# Reading a Nanobody Interface on a Plasmid Stabilization Protein

The target is the plasmid stabilization system protein from Planctomycetia, possibly one domain of it.

Target sequence: MSFRLNVTNRARDDITRNASWWAENHSLDEALTWYDSVYDQLNELLAFPESHGLAAENDAFPYELREKLVGGKKRTYRAIFTIEGAEIRVLTIRRAAQRAITPDDA

Starting nanobody, with residues numbered sequentially along the chain: QVQLQESGGGLVQAGGSLRLSCAASGRASLFRVYGWFRQAPGKEREFVAAVDWHNGNTYYADSVKGRFTISRDNAKNTVFLQMNSLKPEDTAVYYCAGVYFPSSYDVSENFSYWGKGTQVTVSS

Folding the sequences together gives this model.
């Protein structure tokens, strides 16, 4: 099956906000590299989107949520996405927390 | 240093052509998206055209499609706006804008850096 990637407005805004903060407070060069790498990693979903595990939030949603880690070791994020037919929809990008998400987080 | 400098504005008769330039200097050469916006007296600033520097995709406002062409020269870090078949309604100050991390390409609030503008006046 040939898939199409849809990075939603919310997910694009999440990426932009995080990159902009790093550029303003730390390093523009690292922010540029991170920004490009996140989009490259999202495009990797086109190959085997079902190979990525279920998101921790999955049981709180009426449809299947999956996640892919993006950004790299220094700034790791969870790309939360769903698959509907041939469309891979990236819903949001969230920081990868060390603690498990509580039911109230969903 | 982050600078965008427009040039090439002027007075032209309806039906004529002008070519605007936007030179990016310093770290402005690293913007992913460059855009042109315009503002006529008493009106809101409006989107004209944009180019994604990394993949070459271009975007145009409906009012200028087929008449305006945005392009780039990577060696000179310069973005151009070729304006053909000009109308009196195209009279405005034209601004070059840039952004490192775009979330959209046609909304002025998503561009962080702006040139000072160049006047284009189209007489009938």
């Amino acid at each position: 099956m040939s898939f199409r990637l849809n990075v939603t407005n919310r997910a694009r805004d999440d990426i932009t906000r995080n990159a902009s903060w790093w550029a303003e407070n730390h390093s523009l060069d690292e922010a540029l590299t991170w920004y490009d790498s996140v989009y490259d990693q999202l495009n990797e979903l086109l190959a085997f989107p079902e190979s990525h595990g279920l998101a921790a939030e999955n049981d709180a949603f009426p449809y299947e949520l999956r996640e892919k880690l993006v950004g790299g070791k220094k700034r790791t994020y969870r790309a939360i996405f769903t698959i509907e037919g041939a469309e891979i929809r990236v819903l949001t990008i969230r920081r990868a927390a060390q603690r498990a998400i509580t039911p109230d987080d969903a | 240093q982050v600078q965008l400098q427009e040039s090439g504005g002027g007075l032209v008769q309806a039906g004529g052509s002008l070519r605007l330039s936007c030179a990016a200097s310093g770290r402005a050469s690293l913007f992913r998206v460059y855009g042109w916006f315009r503002q006529a007296p008493g009106k809101e600033r409006e989107f004209v055209a944009a180019v994604d520097w990394h993949n070459g995709n271009t975007y145009y406002a409906d009012s200028v499609k087929g008449r305006f062409t945005i392009s780039r020269d990577n060696a000179k870090n310069t973005v151009f706006l070729q304006m053909n078949s000009l109308k009196p309604e195209d009279t405005a100050v034209y601004y070059c804008a840039g952004v490192y991390f775009p979330s959209s390409y046609d909304v002025s609030e998503n561009f962080s850096y702006w040139g000072k503008g160049t006047q284009v006046t189209v007489s009938s």

The structures and the outcomes described here are all computed, and nothing has been measured.

## 1. F to L at position 101

This edit, in CDR3 of the starting design, is predicted to weaken binding sharply, so the parent stays as it is. In the parent, the F101 ring sits among the target's T16, A19, S20, A23, L28, A31, L32 and Y35, and its backbone hydrogen-bonds to T16. With L101, the model no longer settles on a dependable binding arrangement. Leucine is also apolar, but it is smaller and not aromatic, so it probably fills this broad pocket less well.

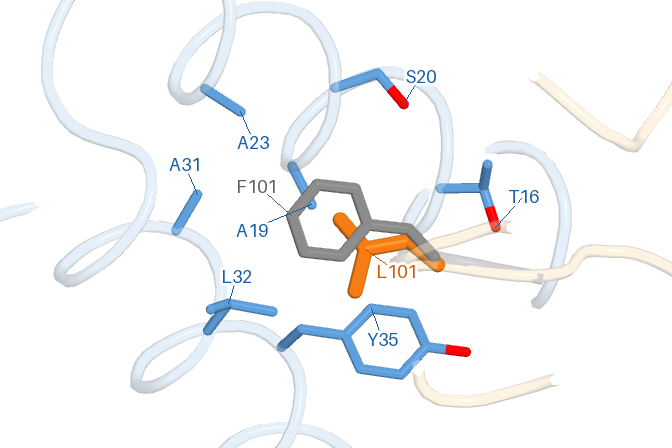
Close-up of F to L at position 101, with the variant laid onto the earlier design's pose: old side chain gray, new one orange, and target residues T16, A19, S20, A23, A31, L32 and Y35 blue. Dashes in these pictures mark polar contacts in a single prediction; the text follows the consensus of the predictions, so the two can differ.

## 2. R to F at position 32

Replacing this CDR1 arginine is predicted to weaken binding sharply, and the parent is kept. R32 forms a salt bridge with the target's D36. The F32 model gives no reliable placement of the binder, so its new contacts cannot be read. The likely cost is the charge: phenylalanine cannot pair with an acid.

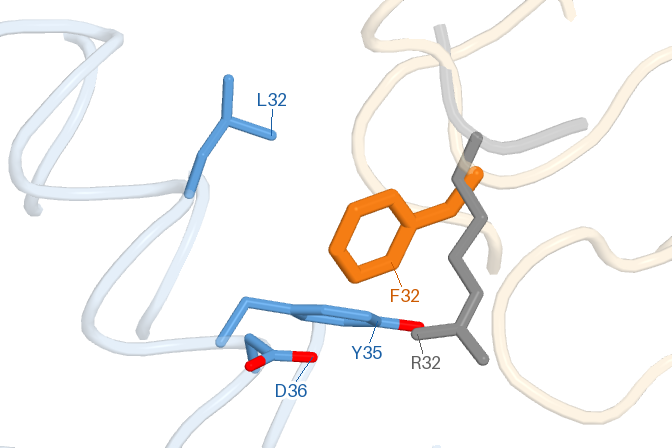
Close-up of R to F at position 32, with target residues L32, Y35 and D36.

## 3. Y to F at position 100 and P to S at position 102

Together, these two CDR3 edits are predicted to weaken binding by a wide margin, and neither is carried forward. In the parent, Y100 rests against the target's L28 and L32, while P102 lies against Y35 and makes backbone hydrogen bonds to T16 and Y35. The edited pair yields no trustworthy interface. Serine offers less apolar surface to Y35 than proline does, which may contribute, but the pair does not show which edit matters more.

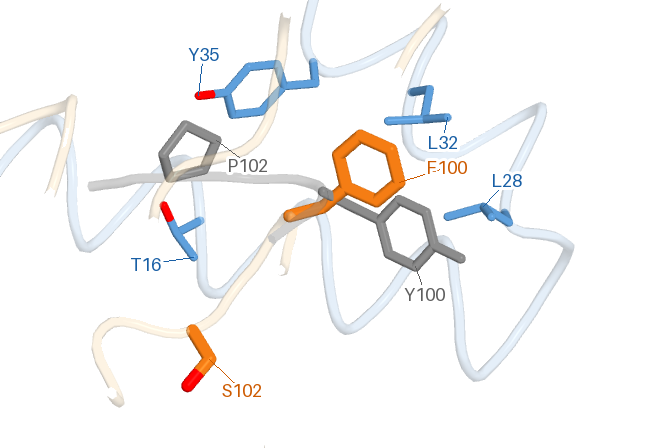
Close-up of Y to F at position 100 and P to S at position 102, with target residues T16, L28, L32 and Y35.

## 4. H to D at position 54 and P to I at position 102

This design joins an edit in CDR2 to one in CDR3, and it too is predicted to weaken binding sharply. The parent is unchanged. H54 makes only slight contact with the target's D36, whereas P102 touches Y35 and hydrogen-bonds through its backbone to T16 and Y35. No stable arrangement emerges after the edits. D54 would place a negative charge near the acidic D36, a plausible source of repulsion, though the effect of I102 cannot be separated from it.

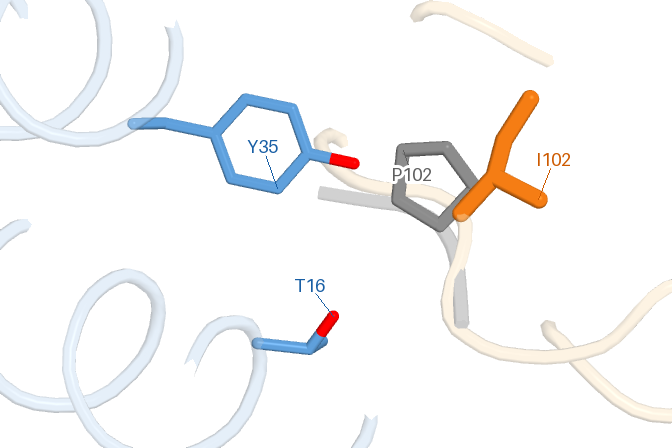
Close-up of P to I at position 102, with target residues T16 and Y35.

## 5. S to F at position 103

At this CDR3 position, phenylalanine is predicted to weaken binding sharply, so serine remains. S103 sits against the target's R12 and D13, with a backbone hydrogen bond to R12 and a further hydrogen bond to D13. The F103 complex is not modelled with any confidence. A large apolar ring is probably a poor replacement for a small polar side chain beside two charged residues.

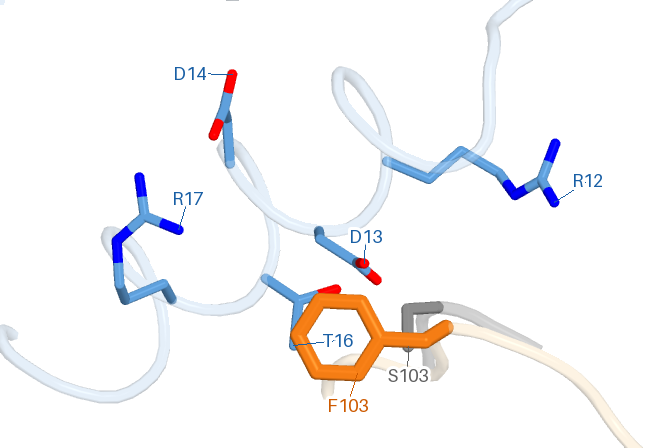
Close-up of S to F at position 103, with the variant laid onto the earlier design's pose and target residues R12, D13, D14, T16 and R17.

## 6. R to K at position 27 and Y to S at position 100

The combination of this CDR1 edit with this CDR3 edit is predicted to weaken binding sharply, and the parent stands. R27 lies against the target's L28 and forms a salt bridge with D29; Y100 covers L28 and L32. The new model leaves the binding position uncertain. Lysine keeps the positive charge, while serine gives up the aromatic ring, so the loss at position 100 may weigh more. The two effects remain unseparated.

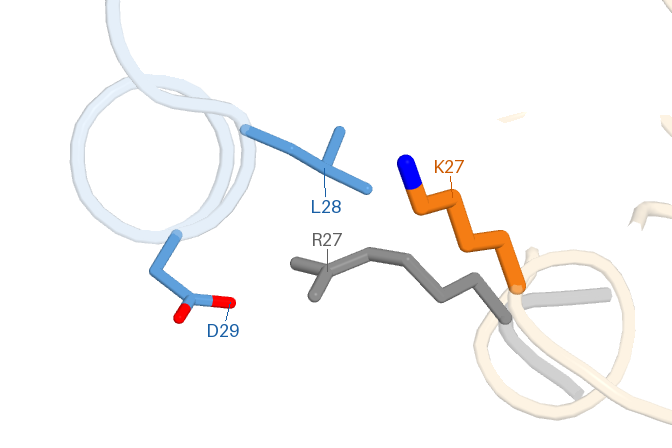
Close-up of R to K at position 27, with the variant laid onto the earlier design's pose and target residues L28 and D29.

## 7. F to Y at position 101 and S to K at position 103

These paired CDR3 edits are predicted to weaken binding sharply, leaving the parent in place. F101 occupies the mostly apolar pocket between the target's T16 and Y35, and S103 hydrogen-bonds to R12 and D13. Neither new side chain has a dependable modelled position. K103 brings a long, positively charged side chain close to R12, which may be unfavorable, but the added hydroxyl of Y101 could matter as well.

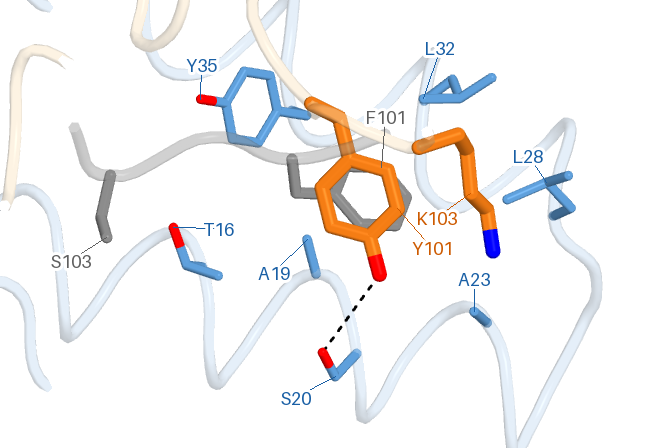
Close-up of F to Y at position 101 and S to K at position 103, with target residues T16, A19, S20, A23, L28, L32 and Y35.

## 8. S to Q at position 103

Glutamine here is predicted to weaken binding plainly, though less severely than phenylalanine at the same position. The parent keeps S103, with its hydrogen bonds to the target's R12 and D13. No clear set of contacts can be assigned to Q103. Because glutamine is polar too, its greater size is the likelier problem.

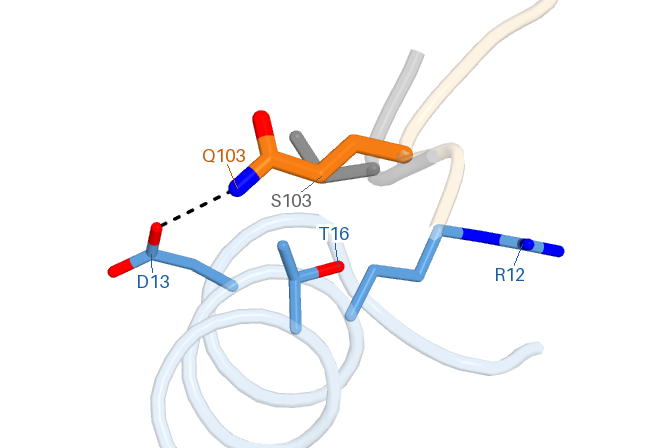
Close-up of S to Q at position 103, with target residues R12, D13 and T16.

## 9. Y to D at position 100 and F to N at position 101

This double edit in CDR3 is predicted to weaken binding sharply, and the parent is retained. Y100 and F101 both present aromatic rings to the target, the first to L28 and L32, the second to a wider group that includes A19, A23 and A31. The altered design finds no convincing pose. Swapping two aromatic side chains for a charged one and a polar one probably suits these apolar neighbors badly, though the share of each edit is unknown.

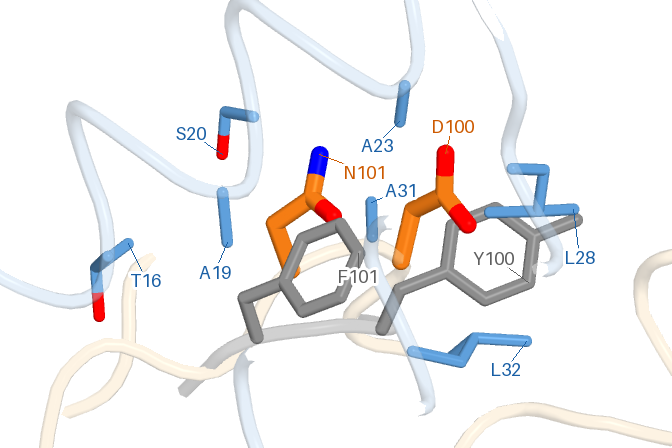
Close-up of Y to D at position 100 and F to N at position 101, with the variant laid onto the earlier design's pose and target residues T16, A19, S20, A23, L28, A31 and L32.

## 10. H to R at position 54

This CDR2 edit is predicted to strengthen binding, and the design carrying it becomes the new parent. H54 makes only slight contact with the target's D36. R54 lies against D36 and forms salt bridges with both D36 and D40. A long, positively charged side chain appears well matched to this acidic pair.

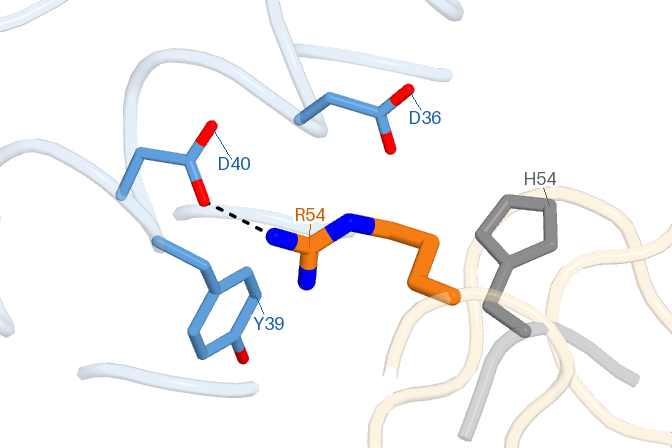
Close-up of H to R at position 54, with target residues D36, Y39 and D40.

## 11. P to L at position 102

Tested alone in the new parent, this CDR3 edit is predicted to weaken binding sharply and is not kept. P102 rests on the target's Y35 and makes backbone hydrogen bonds to T16 and Y35; L102 only grazes those two residues. Losses also appear elsewhere: R32 gives up its salt bridge with D36, and F101 loses its backbone hydrogen bond to T16 and its contact with L28. Leucine is apolar as well, so lost polarity does not explain the result. Proline's rigidity may help hold the loop in place.

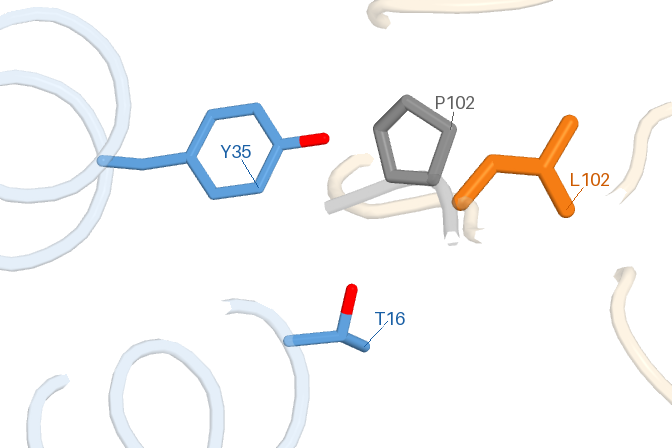
Close-up of P to L at position 102, with target residues T16 and Y35.

## 12. R to I at position 27

Isoleucine at this CDR1 position is predicted to weaken binding sharply, so the parent keeps arginine. R27 lies against the target's L28, while I27 has no lasting contact with the target. F101 also loses its contact with L28. Isoleucine cannot supply the positive charge that paired with D29 in the starting model, which may be part of the cost.

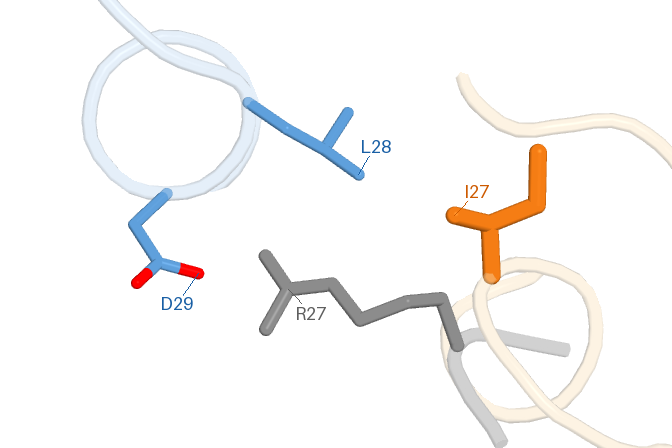
Close-up of R to I at position 27, with target residues L28 and D29.

## 13. L to M at position 30 and P to R at position 102

One edit in CDR1 and one in CDR3 together are predicted to weaken binding sharply, and the parent is unchanged. L30 touches the target's L32; P102 supports Y35 and hydrogen-bonds through its backbone to T16 and Y35. The resulting complex is too uncertain to interpret. Methionine is a fairly mild change from leucine, so R102 is the likelier culprit, but this design cannot prove it.

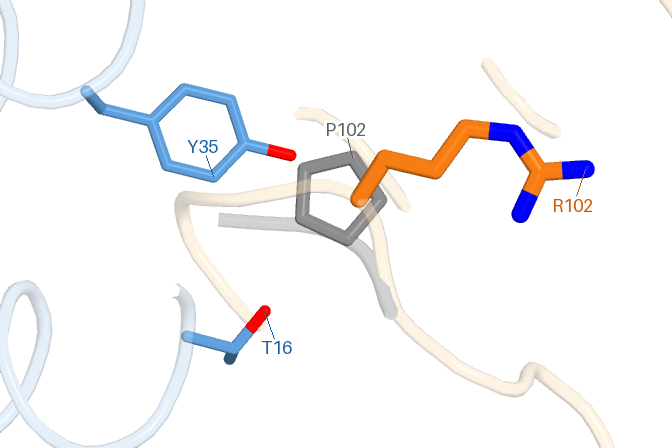
Close-up of P to R at position 102, with target residues T16 and Y35.

## 14. Y to Q at position 105

This CDR3 edit is predicted to leave binding about the same, and it is not carried forward. Neither Y105 nor Q105 keeps a steady contact with the target. Nearby, S104 gains contact with N9 and hydrogen bonds to D13, one of them through its backbone. In exchange, Y100 loses L32, and F101 and P102 lose backbone hydrogen bonds to T16 and Y35 respectively. These gains and losses may roughly cancel.

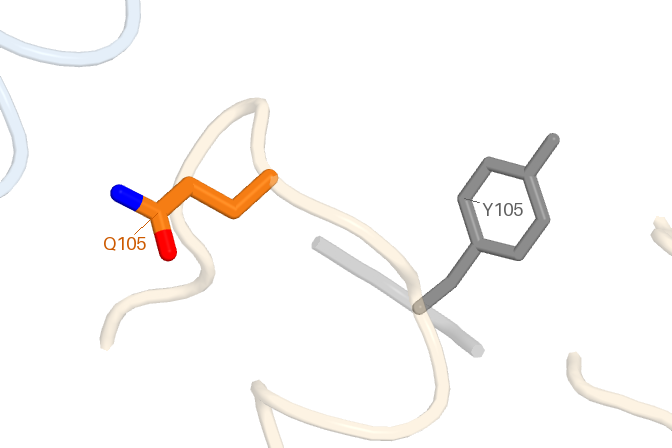
Close-up of Y to Q at position 105, with the old binder laid onto the new pose and no target residue close enough to be drawn.

## 15. F to Y at position 101

On its own, this edit is predicted to weaken binding sharply, and F101 stays in the parent. The phenylalanine fills the pocket lined by the target's A19, A23, L28, A31 and L32, among others. Y101 gives no dependable pose. Since tyrosine keeps the aromatic ring, its added polar hydroxyl is the probable difficulty.

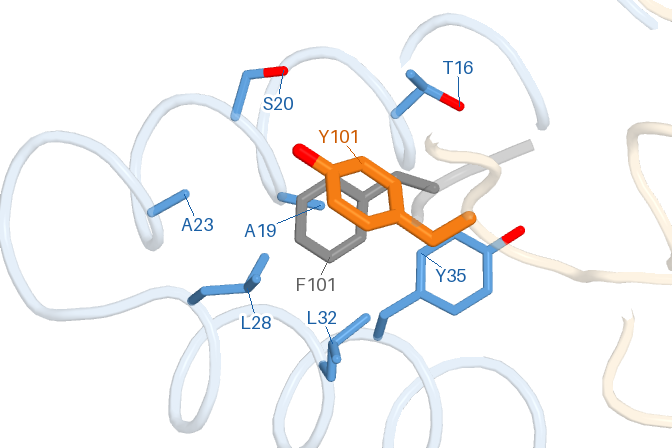
Close-up of F to Y at position 101, with target residues T16, A19, S20, A23, L28, L32 and Y35.

## 16. R to F at position 32

Repeated in the parent that carries R54, this edit is again predicted to weaken binding sharply, and arginine is kept. R32 lies against the target's Y35 and pairs with D36. The F32 model remains unsettled. R54 also pairs with D36, yet it does not appear to make up for the charge lost at position 32.

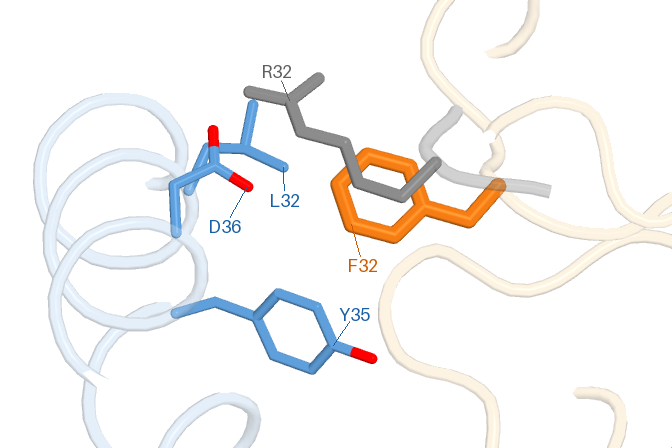
Close-up of R to F at position 32, with target residues L32, Y35 and D36.

## 17. L to S at position 30 and Y to Q at position 105

This pair, in CDR1 and CDR3, is predicted to strengthen binding, and both edits enter the new parent. L30 touches the target's L32, while S30 hardly reaches it; position 105 has no steady contact before or after. R54 gains contact with Y35, and S104 gains contact with N9 and a backbone hydrogen bond to D13. Y100 loses L32, and F101 loses A23 and its backbone hydrogen bond to T16. Q105 alone made little difference, so the gain seems to need S30, either by itself or together with Q105. The contacts do not explain why.

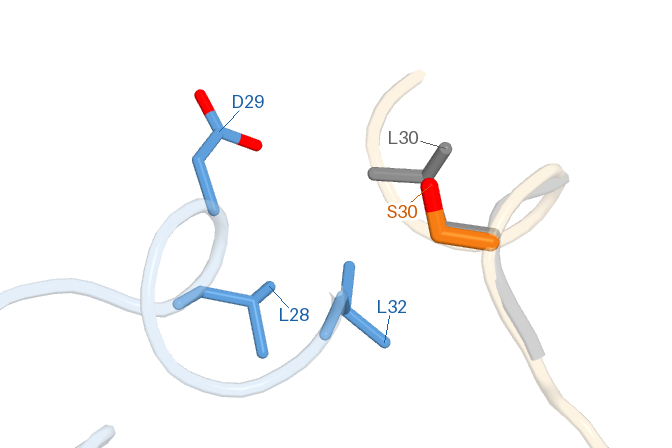
Close-up of L to S at position 30, with target residues L28, D29 and L32.

## 18. R to Y at position 54

Tyrosine at this CDR2 position is predicted to weaken binding plainly, so R54 remains. R54 lies against the target's Y35 and D36 and forms salt bridges with D36 and D40. Y54 keeps only a hydrogen bond to D40, and R32 loses both its contact with L32 and its salt bridge with D36. A neutral side chain probably cannot replace the charge pairing here.

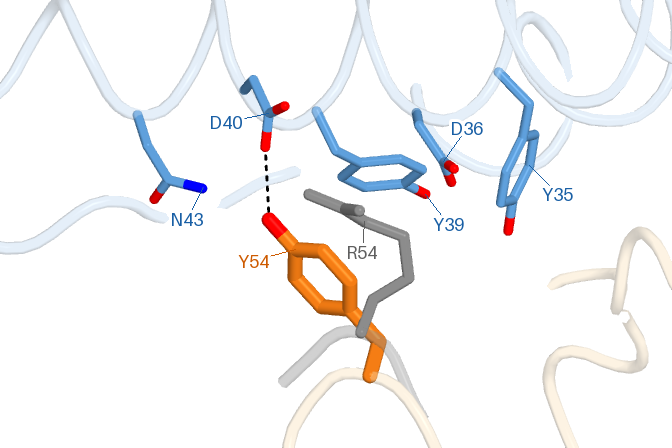
Close-up of R to Y at position 54, with target residues Y35, D36, Y39, D40 and N43.

## 19. R to F at position 32 and Y to F at position 100

Made together in CDR1 and CDR3, these edits are predicted to weaken binding sharply, and the parent is kept. F32 still touches the target's L32 and Y35 but loses the salt bridge with D36. F100 retains the contact with L28. R54 loses its contacts with Y35 and D36 and its salt bridge with D40. The missing charge at position 32 is the likelier cause, in line with the earlier single edits, though Y to F at position 100 is never tested alone.

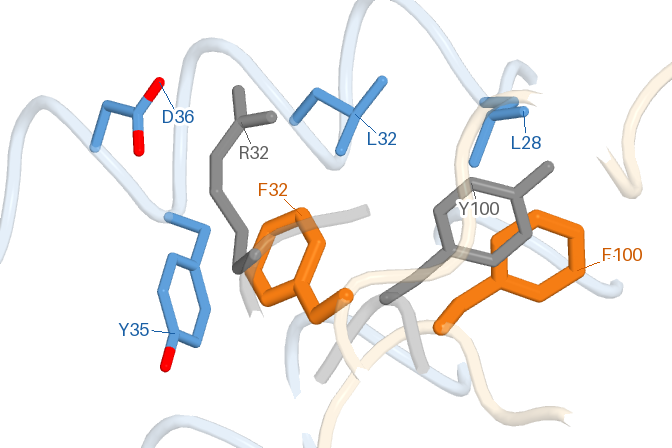
Close-up of R to F at position 32 and Y to F at position 100, with target residues L28, L32, Y35 and D36.

## The overall best design

The best design carries S30, R54 and Q105. It is predicted to bind far more strongly than the starting design, with moderate confidence in its modelled interface.

Final nanobody sequence: QVQLQESGGGLVQAGGSLRLSCAASGRASSFRVYGWFRQAPGKEREFVAAVDWRNGNTYYADSVKGRFTISRDNAKNTVFLQMNSLKPEDTAVYYCAGVYFPSSQDVSENFSYWGKGTQVTVSS

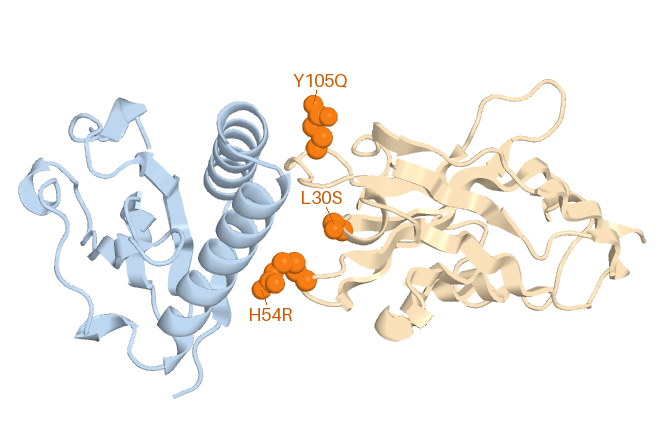
The whole final complex, with the target pale blue, the binder pale orange, and the side chains that differ from the start shown as orange spheres.

## What this target wants from a binder

The predictions favor a binder that combines an aromatic anchor with well-placed positive charge. The anchor is F101, set among the target's T16, A19, S20, L28, A31, L32 and Y35. Leucine and tyrosine each fail there alone, so both the size of the ring and its lack of a polar group appear to matter.

Around the anchor, the target's acids favor arginines. R32 pairs with D36, and phenylalanine fails in its place in every design that tries it. R54 reaches D36 and D40, and both histidine and tyrosine are predicted to be weaker there. R27 pairs with D29 in the final model; isoleucine is poor at that position, while lysine is tested only alongside another edit and remains unresolved.

Position 102 favors proline. Leucine fails alone, and serine, isoleucine and arginine all appear in failed pairs. Position 103 favors a small serine: phenylalanine and glutamine each weaken predicted binding, and lysine does so in a pair. Next to it, S104 meets N9 and D13 in the final model, but no edit tests it directly.

Position 100 probably favors an aromatic residue against L28, though every edit there comes with another. Position 30 tolerates serine when Q105 is present, so an apolar side chain is not essential there. Position 105 makes no steady contact and seems permissive, at least toward glutamine.

The predictions advise against trimming or adding polarity to the anchor, removing positive charge that faces D36 and D40, and placing bulk at position 103.